User: Which surface does this nanobody cover on its target, an AraC family transcriptional regulator from Caballeronia insecticola?

The target sequence is: MASFTTFTQRPSINDMRLSIFALDGVFDTGLTALLDTFATANELAALQGFDAAPVEVNLVGVRRRVRTALGFSAMVEPLSAVRQPDWVVVPARHAN

The starting nanobody is: EVQLQASGGGLVQPGGSLRLSCAASGIDFKFARTSWYRQAPGKQREVVATIHPGSFLLYQDSVEGRFTISRDMAKNTVYLQMNSLKPEDTAVYFCNAYSALLGGEDYWGQGTQVTVSS

Modelled complex:
Amino acid sequence: MASFTTFTQRPSINDMRLSIFALDGVFDTGLTALLDTFATANELAALQGFDAAPVEVNLVGVRRRVRTALGFSAMVEPLSAVRQPDWVVVPARHAN
Amino acid sequence: EVQLQASGGGLVQPGGSLRLSCAASGIDFKFARTSWYRQAPGKQREVVATIHPGSFLLYQDSVEGRFTISRDMAKNTVYLQMNSLKPEDTAVYFCNAYSALLGGEDYWGQGTQVTVSS
Repeated sequence: MASFTTFTQRPSINDMRLSIFALDGVFDTGLTALLDTFATANELAALQGFDAAPVEVNLVGVRRRVRTALGFSAMVEPLSAVRQPDWVVVPARHAN
Repeated sequence: EVQLQASGGGLVQPGGSLRLSCAASGIDFKFARTSWYRQAPGKQREVVATIHPGSFLLYQDSVEGRFTISRDMAKNTVYLQMNSLKPEDTAVYFCNAYSALLGGEDYWGQGTQVTVSS
């Protein structure tokens, strides 16, 4: 089997690493809006022929699960399991 | 045209398992937020589990640890593996998909009945 490398006019880009650091009590609307916004940006990039997503999004936390304000369990990664982010966002949460 | 077809419901005893499937056409689950909802008699439809693009998972507290949402992108199909079923899980289950780029609308499958009873 021959191997080859394909080059395009639009190279693969992964320009930004974003970690969303979710704490217990995180508001579902804030978390979901972040997830949807970056998913849409990456979908648009795919439609334009990019090989990789322009934003690498990681959902991270202290434990494997975070309980949201509305009572859902969000599955998260520990910080040690993801590459050093360029940006960290801590969505608002319900105190107490 | 977007079409979702849910299947895999049935009658099972408490403690049993079922696997629901939702096959789609006209929408690519790779880029869609997909969810399973359920509606018990006399109750409002409620979200059970969601998988976002990028494979981020959310579960209703009452099913976490018992249910697993997943997808097979080659078959454009989302699944709900339901283990340790309880009578309280008895409901009609619906799959749902949302993509901002397909008009920003939710698309719904037909319901599939799950009945957990002795």

Expert: It covers a helical face around target Leu35, Asp36 and Glu43, and neighboring strands that include Val57 to Leu59 and Phe72 to Met75. Numbering runs sequentially along each chain, without an antibody scheme. All structures and effects on binding here are computed, not measured. Each variant is compared with the reference, the best design so far.

User: What does Gly54 to Ser do? This binder CDR2 glycine has no steady target contact.

Expert: It is predicted to be severely damaging, and no reliable binding pose emerges. Contacts don't explain this; the loop may need a backbone shape that glycine adopts most easily.

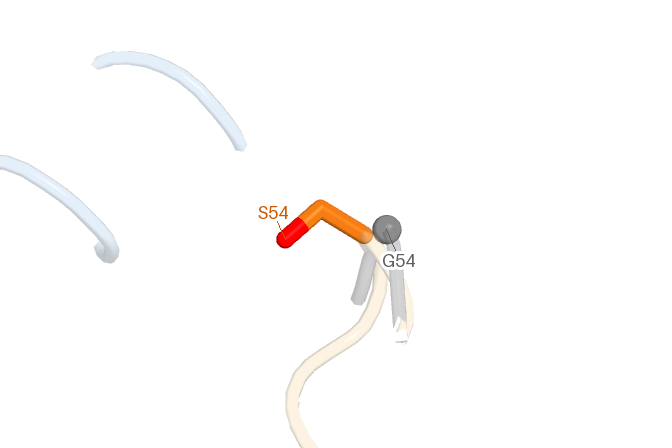
Gly54 to Ser is overlaid on the earlier pose, old side chain gray and new orange, with no target residue (blue in close-ups) near enough to draw. Each close-up shows one of several predicted models, with close polar atoms joined by dashes; the description keeps to bonds found in a majority of the models.

User: And Ala100 to Val in CDR3, where the alanine grazes target Thr40?

Expert: This too is predicted to be very damaging. The pose becomes uncertain, perhaps because a branched side chain crowds the helix.

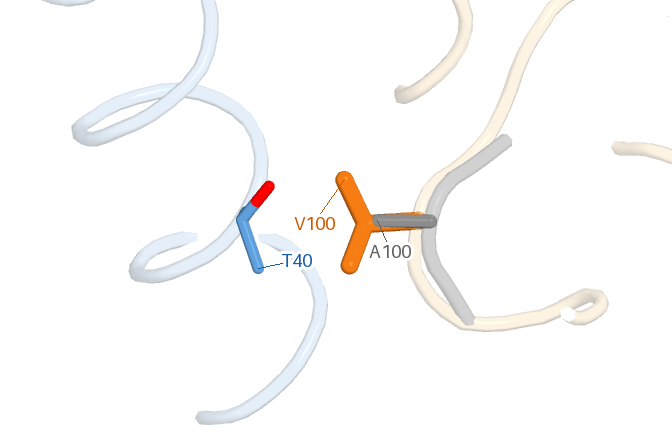
Ala100 to Val is shown beside target Thr40.

User: Binder Arg33, in CDR1, forms a salt bridge with target Asp36. What about Arg33 to Asn?

Expert: The replacement is predicted to be highly damaging, leaving no dependable pose. Asparagine is shorter and neutral, so losing the charge pair is the likely cause.

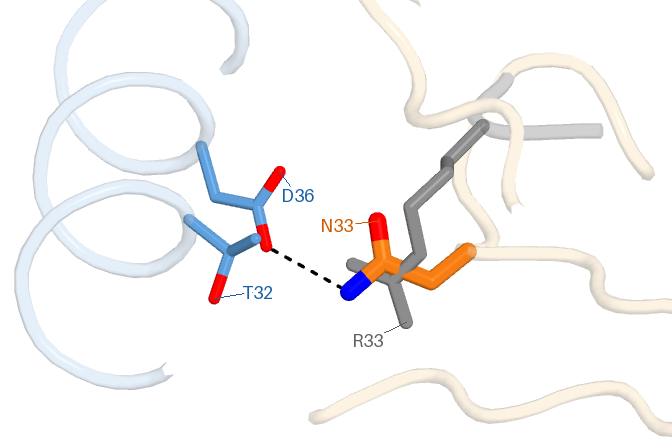
Arg33 to Asn is shown with target Thr32 and Asp36.

User: Suppose Phe31 to Tyr, Phe56 to Met and Leu101 to Ala come together. Phe31 rests on target Glu43 and Ala46, Phe56 on Leu35 and Val57 to Leu59, and Leu101 on Thr40, Glu43 and Leu44.

Expert: The combination is predicted to be damaging, with no settled placement. Hydrophobic contact may be lost at binder positions 56 and 101, but the three effects can't be separated.

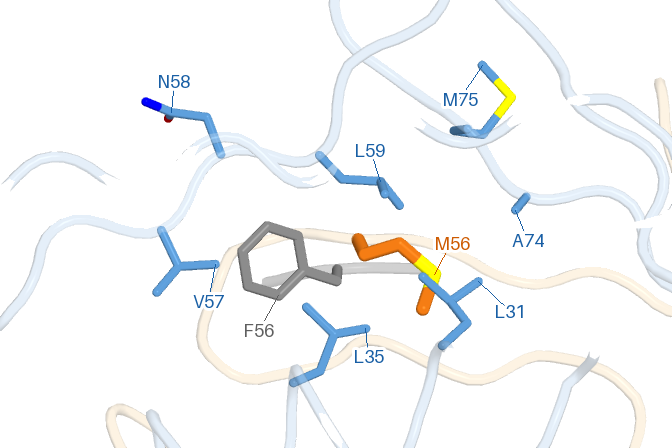
Phe56 to Met is shown among target Leu31, Leu35, Val57 to Leu59, Ala74 and Met75.

User: How does Phe31 to Ser fare, given that ring's contact with target Glu43 and Ala46?

Expert: It is predicted to be strongly damaging, and the binder finds no clear position. Serine is probably too small to cover this part of the helix.

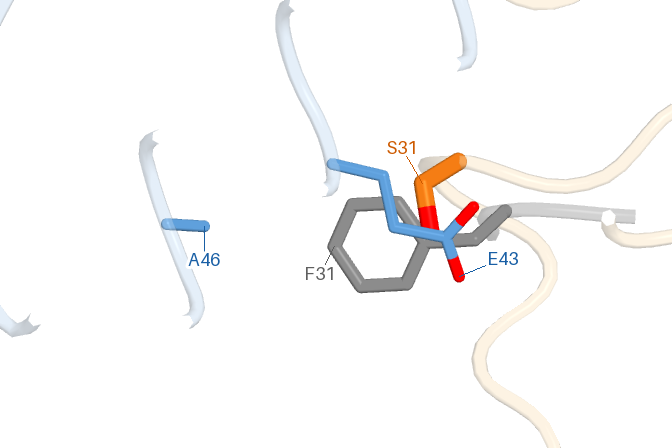
Phe31 to Ser is shown with target Glu43 and Ala46.

User: In CDR2, Leu58 lies against target Ala74. What of Leu58 to Asn?

Expert: Here the effect is predicted to be very damaging, without a trustworthy pose. Asparagine is similar in size but polar, which likely suits this nonpolar spot poorly.

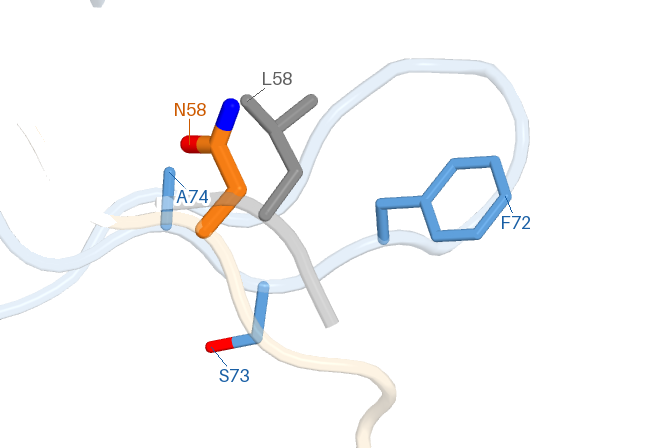
Leu58 to Asn is shown beside target Phe72, Ser73 and Ala74.

User: Consider Arg33 to Ser, Tyr59 to Trp and Ser99 to Glu. Arg33 pairs with target Asp36, Tyr59 touches Met75 and hydrogen-bonds backbone to backbone with Ser73, and Ser99 brushes Glu43.

Expert: Together they are predicted to be severely damaging, and the complex is unresolved. Losing the arginine could suffice, judging by the asparagine variant, though the others may contribute.

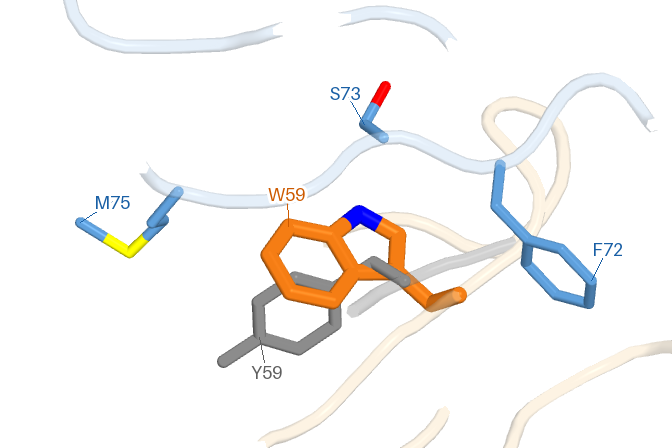
Tyr59 to Trp is shown with target Phe72, Ser73 and Met75.

User: And Ser99 to Glu alone, at that light contact with target Glu43?

Expert: By itself it is predicted to be highly damaging, again without a reliable pose. The two neighboring negative charges probably repel.

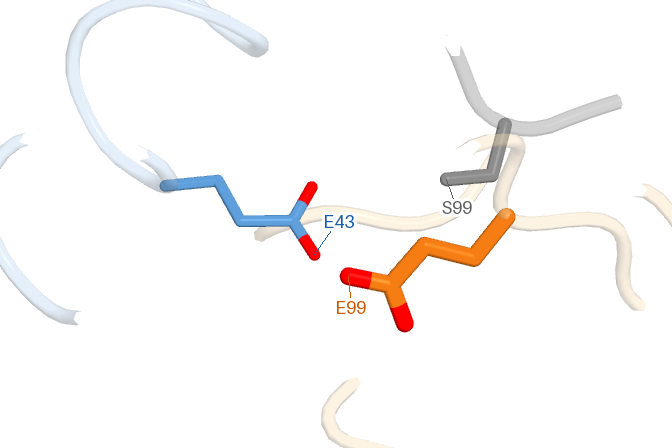
Ser99 to Glu is shown near target Glu43.

User: What happens with Phe56 to Trp, where the CDR2 ring nestles against target Leu35 and Val57 to Leu59?

Expert: The larger ring is predicted to be very damaging. No convincing arrangement appears, suggesting limited room between helix and strand.

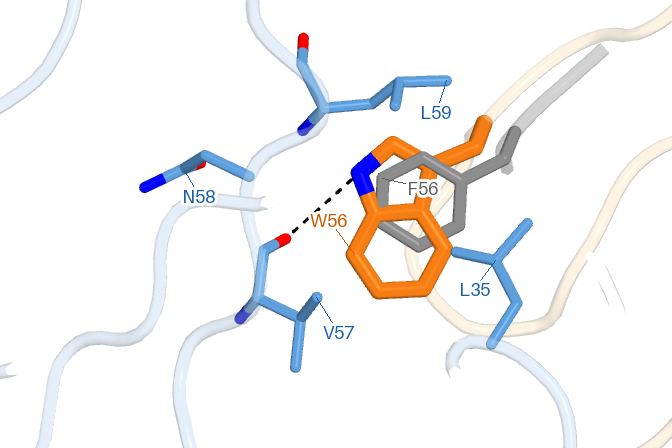
Phe56 to Trp is shown with target Leu35, Val57, Asn58 and Leu59.

User: Take Pro53 to Ile, Leu57 to Val and Leu101 to Pro. Pro53 touches target Ala39, Leu57 meets Met75 through packing and a backbone hydrogen bond, and Leu101 covers Thr40, Glu43 and Leu44.

Expert: This variant is predicted to be strongly damaging, with its docking uncertain. Removing one proline and adding another could reshape both loops, though no single cause is isolated.

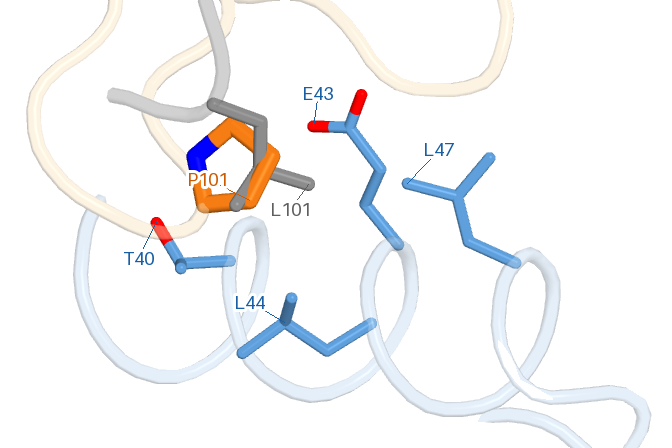
Leu101 to Pro is shown with target Thr40, Glu43, Leu44 and Leu47.

User: What about Leu57 to Tyr, Leu58 to Ser and Leu101 to Tyr? These leucines contact target Met75, Ala74 and the helix around Glu43, respectively.

Expert: The set is predicted to be severely damaging and yields no credible pose. A polar residue at binder position 58 echoes the asparagine variant, but either tyrosine might also fit badly.

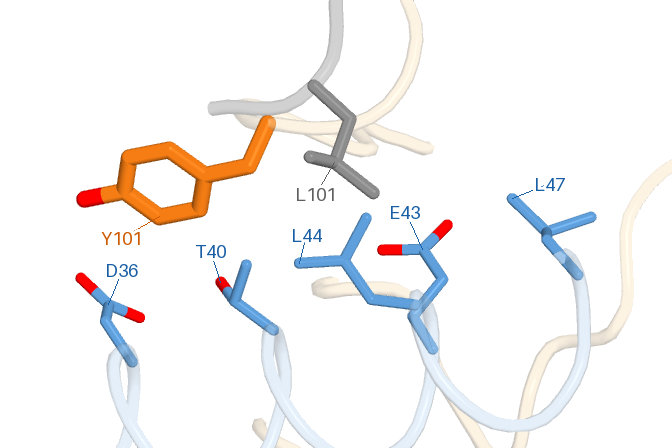
Leu101 to Tyr is shown with target Asp36, Thr40, Glu43, Leu44 and Leu47.

User: And Phe31 to Tyr with Phe56 to Leu? The first ring lies on target Glu43 and Ala46, the second on Leu35 and Val57 to Leu59.

Expert: The pair is predicted to be very damaging, with no firm placement. Leucine may fill the ring's space poorly, although neither replacement is tested alone.

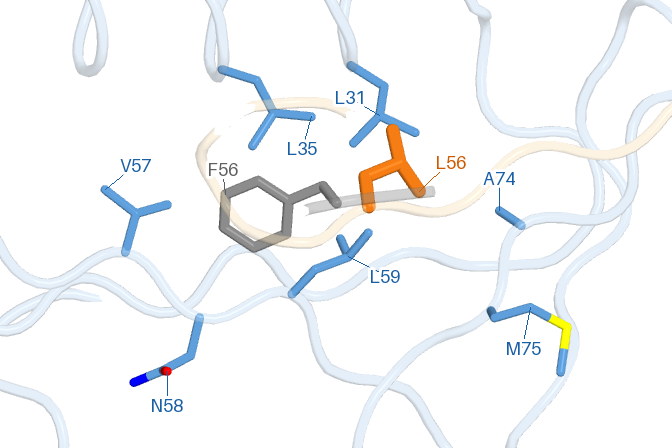
Phe56 to Leu is shown among target Leu31, Leu35, Val57 to Leu59, Ala74 and Met75.

User: In CDR2, His52 touches target Leu35 and hydrogen-bonds to Asp36. What does His52 to Phe do?

Expert: It is predicted to be strongly advantageous, and this variant becomes the reference. Phe52 gives up the hydrogen bond but lies against target Thr32 as well as Leu35, while binder Ala100 settles onto Thr40. A nonpolar ring probably suits this patch better, especially as binder Arg33 already provides a partner for Asp36.

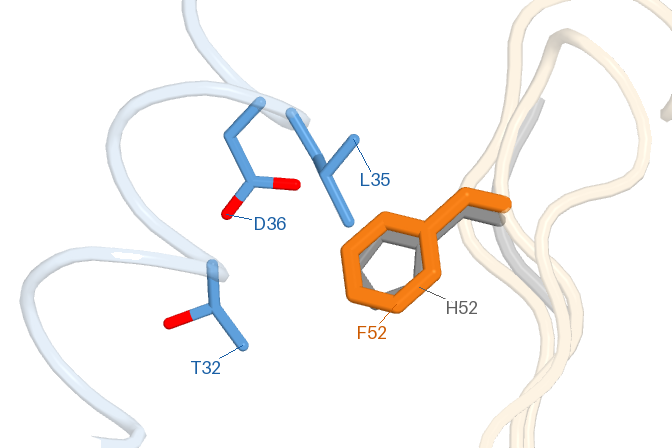
His52 to Phe is shown with target Thr32, Leu35 and Asp36.

User: On that reference, how does Phe56 to Met fare, replacing the ring against target Leu35 and Val57 to Leu59?

Expert: It is predicted to be highly damaging, and the pose is no longer reliable. Taken with the tryptophan and leucine variants, this suggests that the site needs phenylalanine's shape as well as its hydrophobicity.

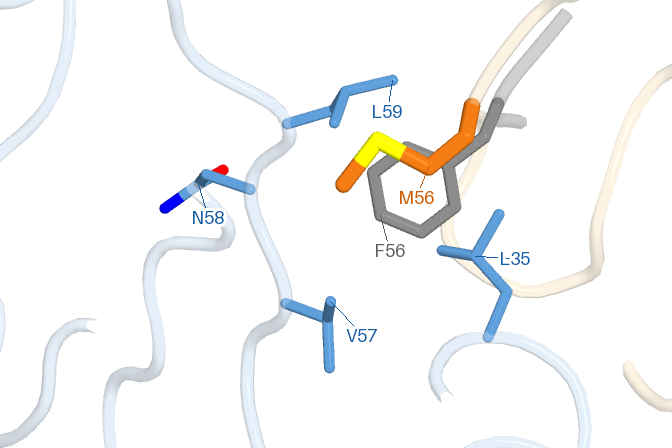
Phe56 to Met is shown with target Leu35, Val57, Asn58 and Leu59.

User: What of Phe31 to Tyr with Ser99 to Arg? Phe31 contacts target Glu43 and Ala46, and Ser99 now hydrogen-bonds to Glu43.

Expert: The pair is predicted to be advantageous, and both carry forward. Arg99 forms a salt bridge with target Glu43, and Tyr31 keeps Glu43 but loses Ala46. Binder Asp61 gains contact with target Gly71 and a hydrogen bond to the Ser73 backbone, while binder Ala100 leaves Thr40. Charge pairing is a plausible reason, given the opposite result with glutamate, but the credit can't be divided.

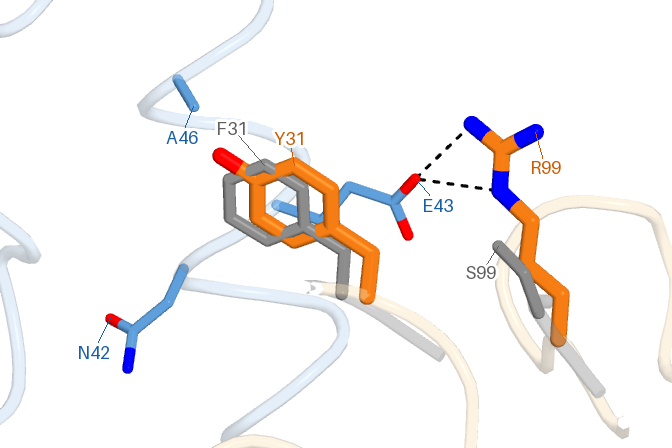
Phe31 to Tyr and Ser99 to Arg are shown with target Asn42, Glu43 and Ala46.

User: Consider Tyr31 to His, Phe52 to Ser and Tyr98 to Gln. Tyr31 touches target Glu43, Phe52 covers Thr32 and Leu35, and Tyr98 just reaches Asp36.

Expert: These are predicted to be severely damaging together, leaving the pose in doubt. Stripping aromatic bulk from the helical face may be responsible, without any one position being singled out.

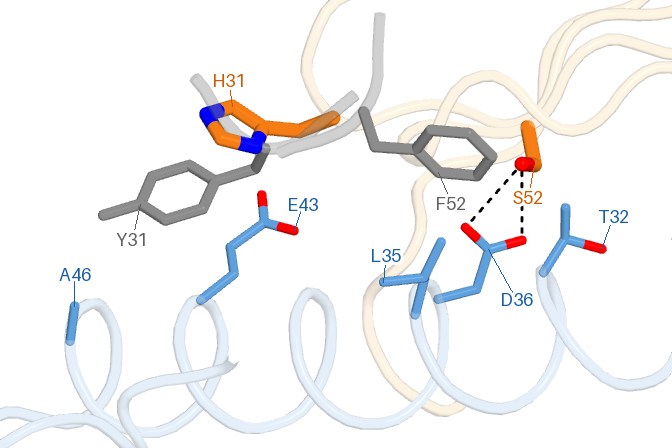
Tyr31 to His and Phe52 to Ser are shown with target Thr32, Leu35, Asp36, Glu43 and Ala46.

User: And Ala32 to Leu, Leu58 to Ile and Asp106 to Glu? Of the old residues, only Leu58 steadily touches the target, at Ala74.

Expert: This variant is predicted to be advantageous and becomes the reference. Ile58 touches target Phe72 as well as Ala74, while binder Leu32 and Glu106 make no lasting contact. Broader hydrophobic packing may explain the gain, though the other two could help indirectly.

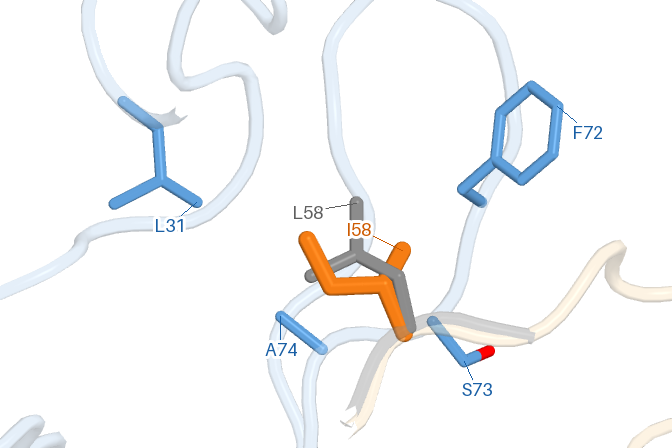
Leu58 to Ile is shown with target Leu31, Phe72, Ser73 and Ala74.

User: What about Phe52 to Met with Tyr59 to Trp? Phe52 lies on target Thr32 and Leu35, while Tyr59 touches Met75 and bonds to the Ser73 backbone.

Expert: The pair is predicted to be damaging, so the reference stands. Met52 keeps both contacts. Trp59 retains the backbone bond and spreads across target Arg65 and Ser73 to Met75, while binder Glu64 loses its packing against Ser73. The wider contact doesn't explain the decline; methionine may fit less snugly, or tryptophan may displace its neighbor.

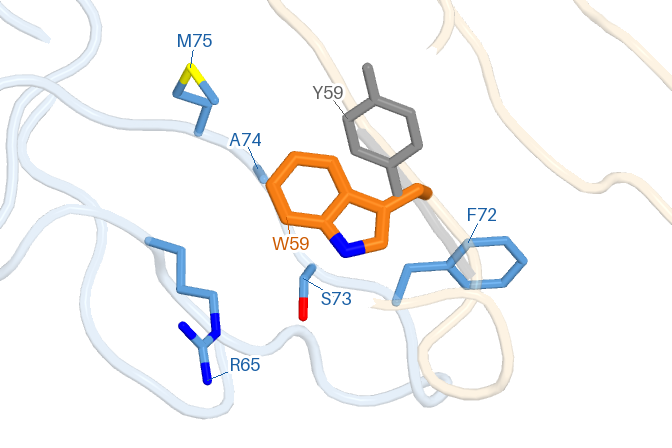
Tyr59 to Trp is shown with target Arg65 and Phe72 to Met75.

User: Which design is best overall?

Expert: It combines Phe31 to Tyr, Ala32 to Leu, His52 to Phe, Leu58 to Ile, Ser99 to Arg and Asp106 to Glu. Its modelled interface is confident, and it is predicted to bind far better than the start.

Its sequence is: EVQLQASGGGLVQPGGSLRLSCAASGIDFKYLRTSWYRQAPGKQREVVATIFPGSFLIYQDSVEGRFTISRDMAKNTVYLQMNSLKPEDTAVYFCNAYRALLGGEEYWGQGTQVTVSS

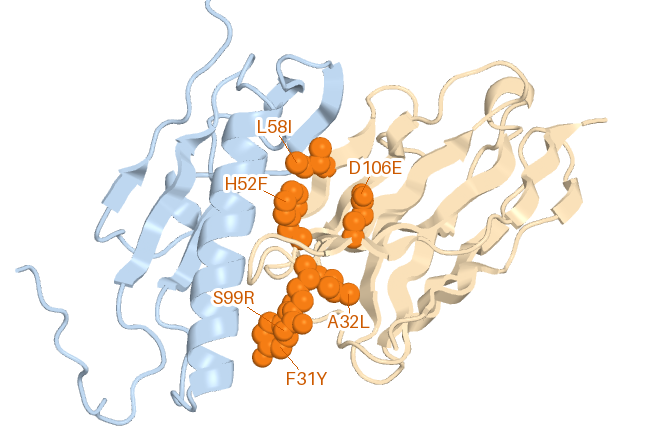
The final complex shows the target in pale blue, the binder in pale orange and the changed side chains as orange spheres.

User: What does this target want from a binder?

Expert: On the helical face, the predictions favor arginines at binder positions 33 and 99 opposite target Asp36 and Glu43, with phenylalanines at 52 and 56 around target Leu35. An aromatic ring at binder position 31, a small Ala100 and a hydrophobic Leu101 complete that face.

Along the strands, they favor a branched hydrophobic residue at binder position 58, against target Phe72 and Ala74. The modelled interface also keeps backbone bonds from binder Leu57 and Tyr59 to target Met75 and Ser73, and salt bridges from binder Asp61 and Glu64 to target Arg67 and Arg65.

In the binder, the predictions argue against losing Arg33, placing an acid at 99, making 58 polar, enlarging Gly54 or Ala100, shrinking 31 to serine, or exchanging Phe56 even for another hydrophobic residue.